Mutating a minibinder against a YbaB/EbfC family protein

The target was the YbaB/EbfC family nucleoid-associated protein from Mycobacteroides abscessus.

Target sequence: MSFQGSADGFDIEGMLADLKEFQESVARSTQGMALETADAWSRDEMTHVWVNAQGIVVQVEFDEDLFRSARPSEIAQSIVDASQAAASAVRERVQRFQSDLWKQVADLGGSAIGPLTDIEELRSVQPDVPLSPPGSRERERLAEELTQTSTTDAANEDWDITITDQRG

Starting binder: SKKAALIALALFIVGEGVNMFAEMIIQAEAIRARVRLRRGGLTEEEVEELEEEARRIRKRGFEILEESFSEAEKILLAIKEEE

Co-folded model of the target and the binder:
């Protein structure tokens, strides 16, 4: 049974107990998440791919008819298609897991500190890693953006206009 | 109030610690998976180096988790003692 806190309405003793319980839970659930795999089929349903939590392919299976009817370039595209789908699925799962952990952190404070949505924005600094192939238009655009930003900072109107970096 | 700000700080420390822990554990397991998949293409020395790297990353992740929770606990205990 926990104490009610001070006149400010903070239940510090309850928070301490919840913190200890959360630490044990996080250690176990995170290790479980790190061992998760995700899988997906290509749209032609001929290739089945499994990936680990980083999106790295760990298993591939083919329908036997794929090699009877498809050209090598079509087989390659089927593999890429399934791999991208599986990587996207595990990315969503990991992101949902991390979002749930932040919600649990917020719950430790109850209503005392309000929602932690601003903190969530701060921790999401990195853009998602592109899944597109080498030489794709997406990767070329991203590379151009980095070159423009790094080489034109002093005279660049973009820098002058958009001191919008979201904070550290 | 000062108490609310300190509680927010303690929870922020925990949240960042948990996020760093998750990233490091996932990274360590990905290294181990790579070793298992590429065993025939790696020398025994390369395998040992990758396994040691994975262990180091995992150990550091658990240290960060412990340090973050310990620091948050200290903040909360300090608030309680000021009552």
């Amino acid at each position: 049974m926990s104490f009610q806190g001070s006149a400010d309405g903070f239940d510090i003793e309850g928070m301490l107990a919840d913190l200890k319980e959360f630490q044990e839970s996080v250690a176990r659930s995170t290790q479980g998440m790190a061992l998760e795999t995700a899988d997906a089929w290509s749209r032609d349903e001929m290739t089945h791919v499994w990936v680990n939590a980083q999106g790295i392919v760990v298993q591939v299976e083919f329908d036997e008819d794929l090699f009877r009817s498809a050209r090598p370039s079509e087989i390659a595209q089927s593999i890429v298609d399934a791999s991208q789908a599986a990587a996207s699925a595990v990315r969503e799962r990991v992101q949902r897991f991390q979002s749930d952990l932040w919600k649990q952190v917020a719950d430790l404070g109850g209503s005392a500190i309000g929602p932690l949505t601003d903190i969530e924005e701060l921790r999401s600094v990195q853009p998602d890693v592109p899944l597109s192939p080498p030489g794709s238009r997406e990767r070329e655009r991203l590379a151009e953006e980095l070159t423009q930003t790094s080489t034109t900072d002093a005279a660049n109107e973009d820098w002058d206009i958009t001191i919008t970096d979201q904070r550290g | 109030s000062k108490k609310a700000a300190l509680i927010a700080l303690a929870l922020f420390i925990v949240g960042e610690g948990v996020n760093m822990f998750a990233e490091m554990i996932i990274q360590a397991e990905a290294i181990r998976a790579r070793v298992r998949l590429r065993r025939g293409g790696l020398t025994e020395e390369e395998v040992e180096e990758l396994e040691e790297e994975a262990r180091r990353i995992r150990k550091r992740g658990f240290e960060i988790l412990e340090e973050s929770f310990s620091e948050a606990e200290k903040i909360l205990l300090a608030i309680k003692e000021e009552e």

All structures and binding outcomes here were computed, not measured.

Candidate 1 was E16->R + E23->V + F62->Y. On the binder's first helix, E16 grazed target W102 and R123, and E23 grazed Q98. On its second, F62 lay against Q31. The ranking hardly moved, so the starting design remained the parent, the best design so far. All three replacements made only glancing contact, apparently adding little.

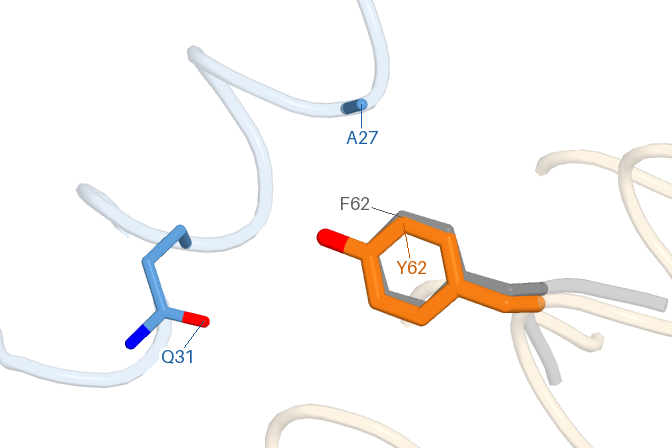
F62->Y near target A27 and Q31, with the old side chain gray, the new one orange and target residues blue. Here and below, any dashes link polar atoms that lie close in one sampled model; the text follows the consensus of the predictions, so the two can differ.

Candidate 2, F12->R + A22->P + I26->L, altered the first helix. F12 had no consistent partner, A22 brushed target T30, and I26 rested on A34 and A53. The calculation had no real preference. R12 formed a salt bridge with target D118, P22 reached T30 and F97, and L26 met A34 and Q54. Proline's tendency to strain helices, or binder N19's lost hydrogen bond to Q98, may have offset those gains.

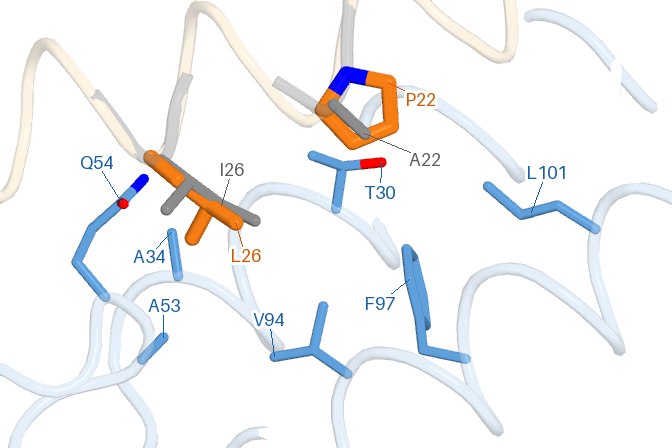
I26->L and A22->P beside target T30, A34, A53, Q54 and F97.

Candidate 3 combined A22->V + I79->V. A22 was only just in reach of target T30, while I79, late in the second helix, leaned on I12. This pair ranked better and became the parent. V22 nestled against target T30, F97 and Q98, V79 kept I12, and binder I26 gained Q54 and V94. Valine plausibly filled space that alanine left empty, without proline's backbone cost, though neither mutation was tested alone.

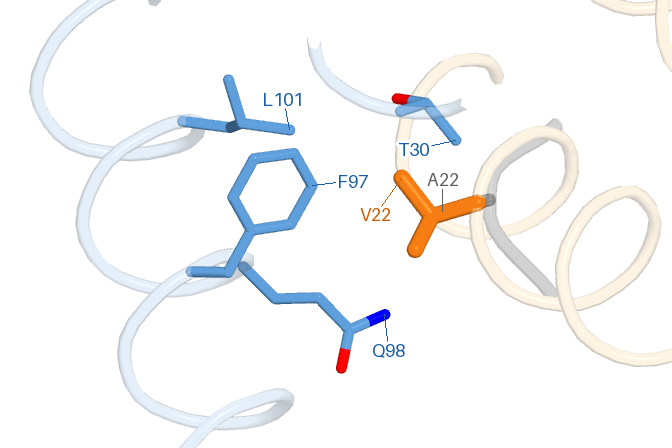
A22->V among target T30, F97, Q98 and L101.

In candidate 4, N19->R + K80->R, the first-helix asparagine had been hydrogen-bonded to target W102, and the second-helix lysine had touched I12 and formed a salt bridge with E13. Predicted binding was essentially unchanged, and the parent stayed. R80 reproduced the lysine's contacts, as suits another long, positive side chain. R19 merely skimmed Q98 and R123.

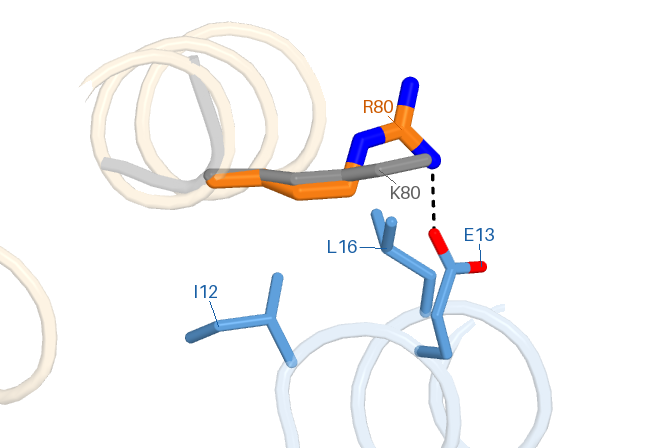
K80->R next to target I12, E13 and L16.

Candidate 5 was L11->F + F21->Y + F62->T. Along the first helix, L11 contacted target L108 and I119, and F21 covered V26, A27 and T30. F62 was now only loosely near A27 and Q31. The result ranked level with the parent and was set aside. F11 spread across target M15, L19, V105, L108, G109 and I113, Y21 kept the same partners, and T62 had none. Binder E66 lost its hydrogen bond to Q23, so gains and losses may have cancelled.

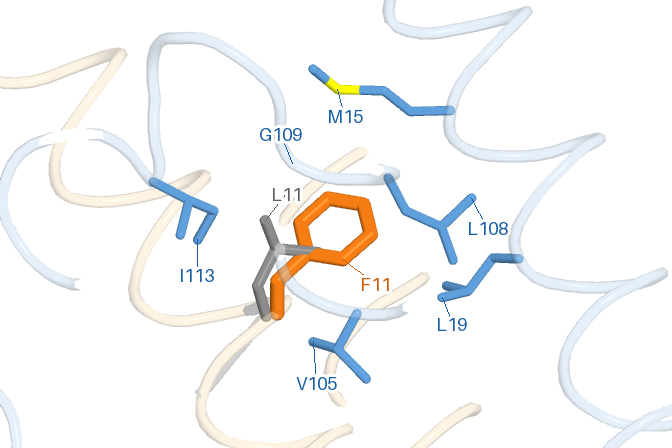
L11->F among target M15, L19, V105, L108, G109 and I113, with the old binder laid onto the new pose.

Candidate 6 carried I25->V + L37->Y + E83->V. First-helix I25 touched target T30 and Q31, L37 met the strand residue V58, and terminal E83 brushed F10 and I12. These were expected neither to help nor to hurt, and were dropped. The shorter V25 held T30 but lost Q31, Y37 still met V58, and V83 made no lasting contact.

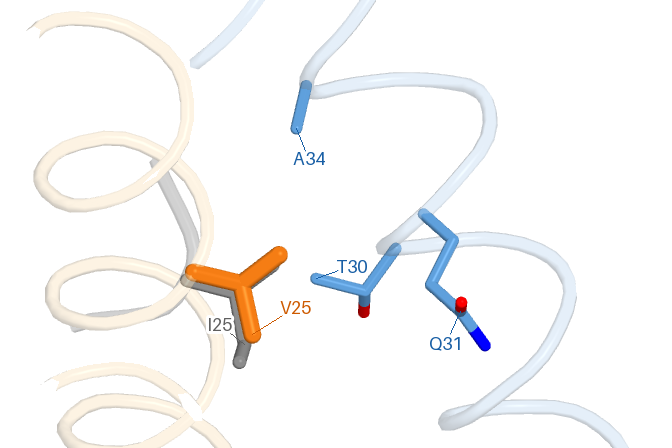
I25->V beside target T30, Q31 and A34.

Candidate 7 was F12->R + E23->L + F69->I. F12 now sat against target W102 and L122, E23 hovered near Q98 and Q126, and second-helix F69 lay across L19, F22 and Q23. It ranked about even, leaving the parent in place. R12 and L23 made only faint contact, and I69 lost F22. New hydrophobic contacts from binder V14, V18 and L65 may have compensated.

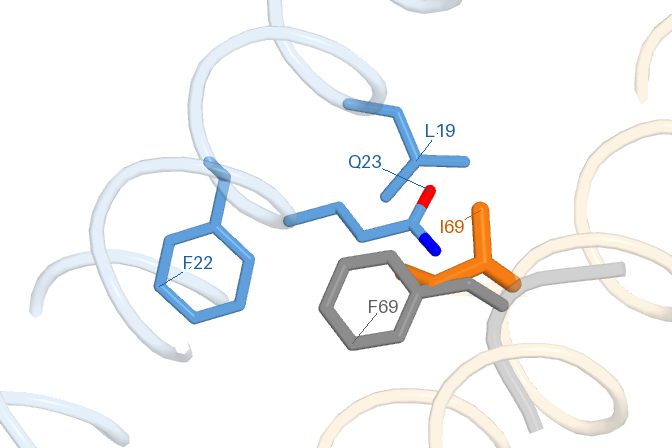
F69->I facing target L19, F22 and Q23.

Candidate 8 paired K3->F + R39->V. K3, at the start of the first helix, touched target F10, whereas R39 had no regular partner. The calculation was indifferent, and the parent stood. F3 met the same loop residue and V39 stayed out of contact, so the extra hydrophobicity seemed to find nothing new to cover.

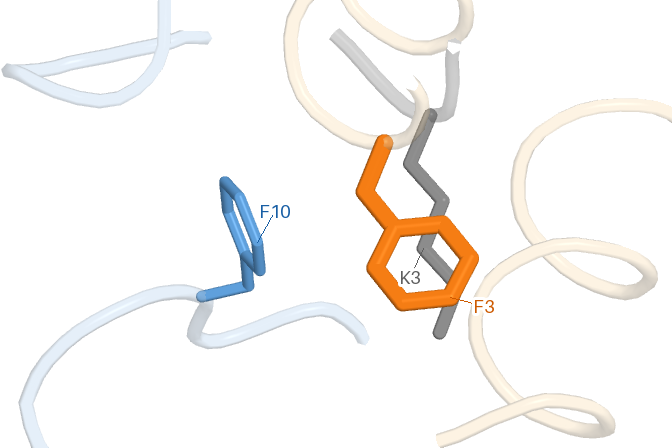
K3->F next to target F10.

Candidate 9, K3->Q + A30->R, replaced the lysine beside target F10 and a first-helix alanine resting on the loop residue Q54. It was predicted to weaken binding and was discarded. Q3 retained F10 and R30 reached Q54 and I56, but binder L11, F12 and I26 lost I119, W102 and V94, respectively. Arginine may have been too bulky against this loop, although its effect was not separated from that of Q3.

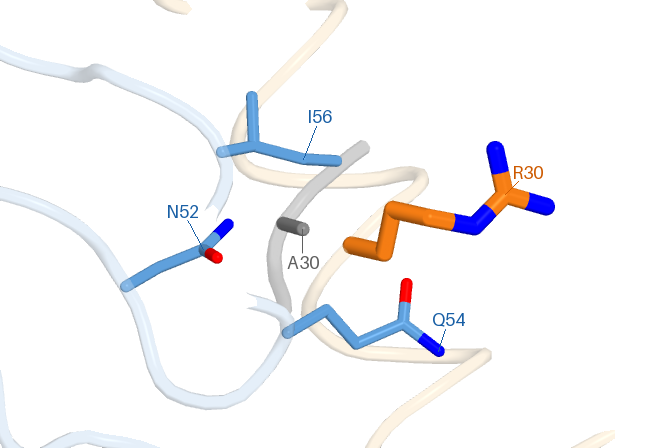
A30->R near target N52, Q54 and I56.

Candidate 10 was L11->F + E29->L, both on the first helix. L11 contacted target L108 and I119, and E29 lay against A34 and L35. The calculation strongly disfavored it, so the parent was kept. The binder shifted: F11 met L108, G109 and I113, L29 had no stable contact, and the F12 contact with W102 and the E66 hydrogen bond to Q23 disappeared. Since F11 was tolerated in candidate 5, losing the glutamate is the likelier cause, though the combination could be responsible.

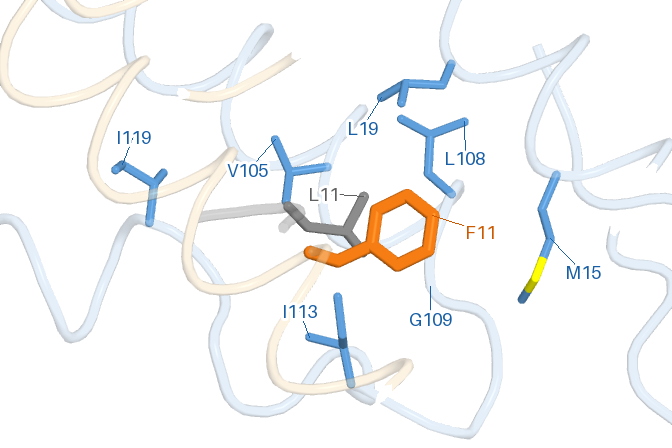
L11->F near target L108, G109, I113 and I119.

Candidate 11 introduced hydroxyl groups with V14->T + A72->S. First-helix V14 touched target L19 and F22, and second-helix A72 grazed L19. No clear change in binding was predicted, and neither was kept. Both retained their contacts, probably because threonine resembles valine in shape and serine is nearly as small as alanine.

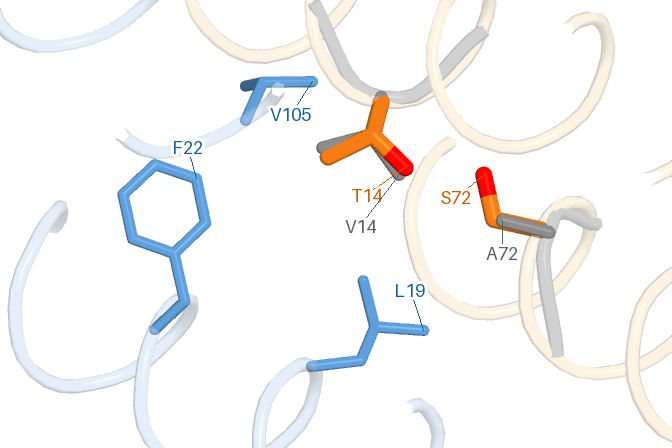
V14->T and A72->S near target L19, F22 and V105.

Candidate 12 made three first-helix mutations, F12->Y + N19->M + A30->S. F12 had rested on target W102 and L122, N19 had hydrogen-bonded to W102, and A30 had touched Q54. Together they were predicted to strengthen binding, giving a new parent. Y12 preserved the ring's contacts, M19 stretched along Q98, L101 and W102, and S30 hydrogen-bonded to N52 and Q54. Flexible, nonpolar methionine probably suited that largely hydrophobic patch, and serine offered the loop a polar partner without arginine's bulk. The credit cannot be divided among the three.

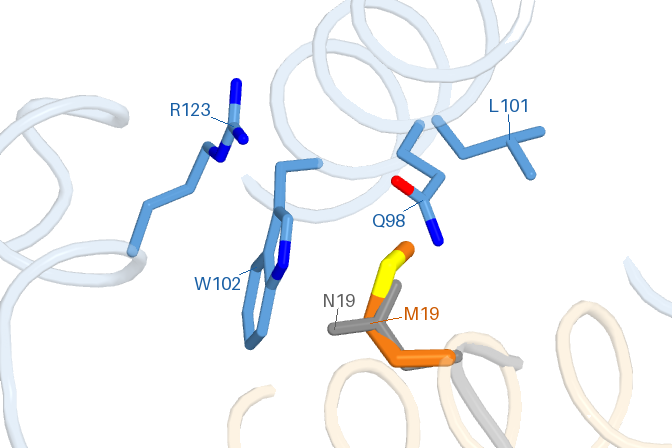
N19->M beside target Q98, L101, W102 and R123.

Candidate 13, E23->N + E83->Q, replaced glutamates that had only skirted target Q98 and F10. It ranked alongside the parent without displacing it. N23 hydrogen-bonded to Q98, while Q83 touched G9 and bonded to the F10 backbone. Such peripheral hydrogen bonds may gain little because water competes for them.

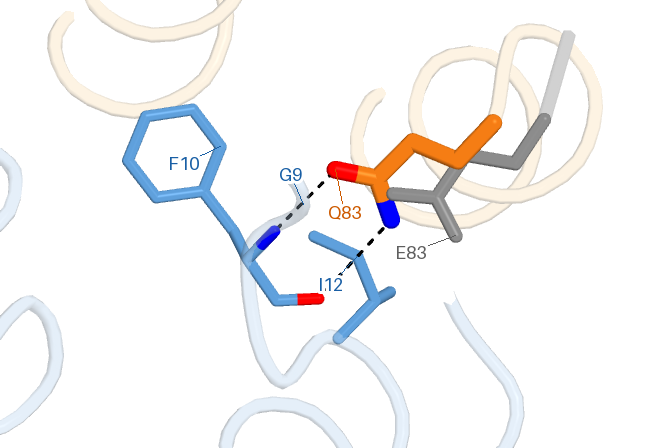
E83->Q near target G9, F10 and I12.

Candidate 14 changed the binder's tail with E82->A + E83->Q. E82 had no persistent contact, and E83 was just within reach of target F10. The calculation favored it no more or less than the parent, which remained. Q83 again engaged G9 and F10, and A82 had no partner, suggesting the tail mattered little.

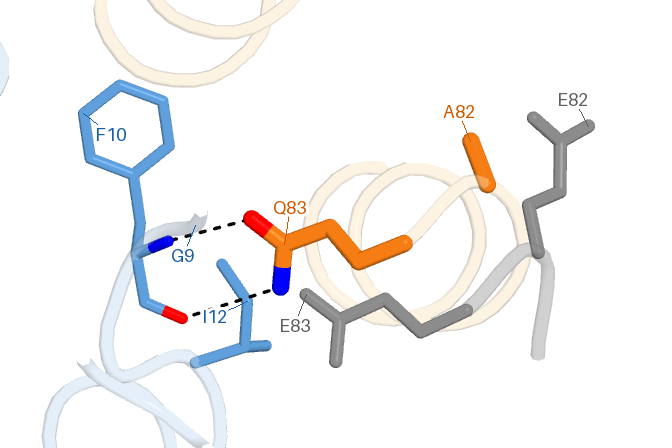
E83->Q and E82->A beside target G9, F10 and I12.

Candidate 15 was E23->N + L37->V + E83->Q, changing the glutamates near target Q98 and F10 and the leucine against V58. The ranking held steady, as did the parent. The hydrogen bonds of candidate 13 returned, and V37 still reached V58. With tyrosine also tolerated, position 37 seemed undemanding about size.

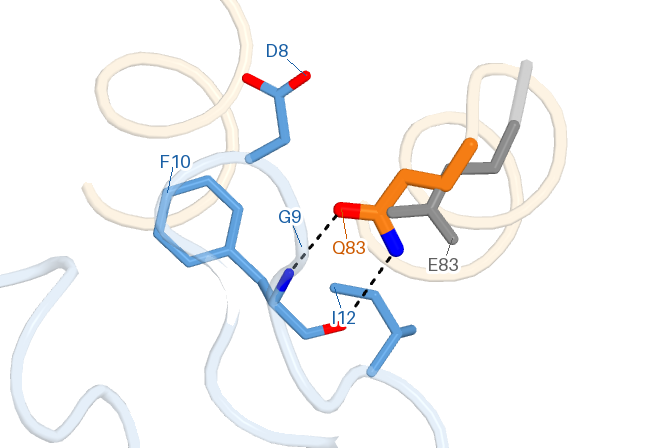
E83->Q near target D8, G9, F10 and I12.

Candidate 16 was A4->N + L65->F. First-helix A4 brushed target F10 and I113, and second-helix L65 leaned on Q23. Predicted binding stayed about the same, and the mutations were not adopted. N4 only grazed F10. F65 extended to V26 and A27, but binder E66 lost its hydrogen bond to Q23, perhaps cancelling the benefit.

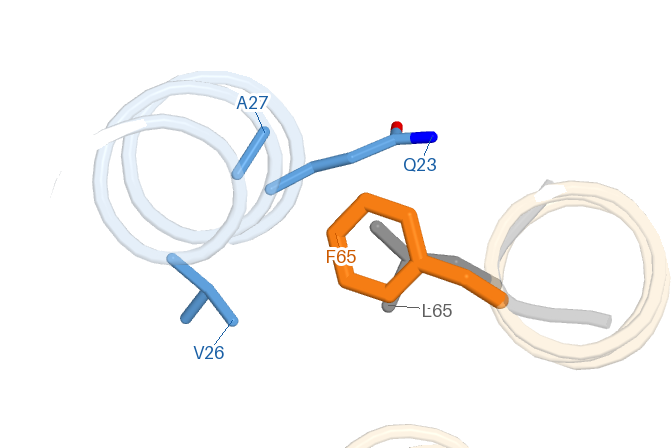
L65->F against target Q23, V26 and A27.

The best design overall was candidate 12, which ranked better than the start and carried F12->Y + N19->M + A22->V + A30->S + I79->V.

Final binder: SKKAALIALALYIVGEGVMMFVEMIIQAESIRARVRLRRGGLTEEEVEELEEEARRIRKRGFEILEESFSEAEKILLAVKEEE

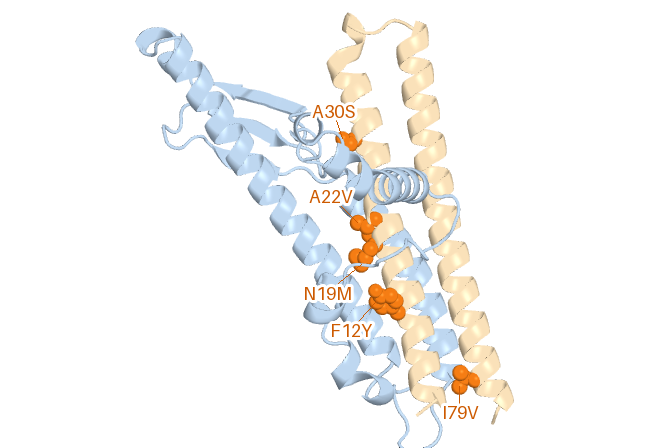
The final complex, with the target pale blue, the binder pale orange and side chains that differ from the start as orange spheres.

Against this target, the predictions favored a largely hydrophobic face on both helices. Binder I7, L11, V14, V18, F21, I25 and I26 carried the first helix's contacts, while F69, L76, L77 and V79 covered the target from I12 to Q23. The favored combinations put a compact nonpolar side chain at 22 against T30 and F97, a flexible one at 19 along L101 and W102, an aromatic at 12 near W102 and L122, and a small hydrogen-bonding one at 30 beside N52 and Q54. Binder R58, E66 and K80 supplied polar partners for Q31, Q23 and E13.

The predictions argued against leucine in place of E29 and a bulky arginine at 30, though each was seen only alongside another mutation. Extra hydrogen bonds from positions 23 and 83 brought no clear predicted gain.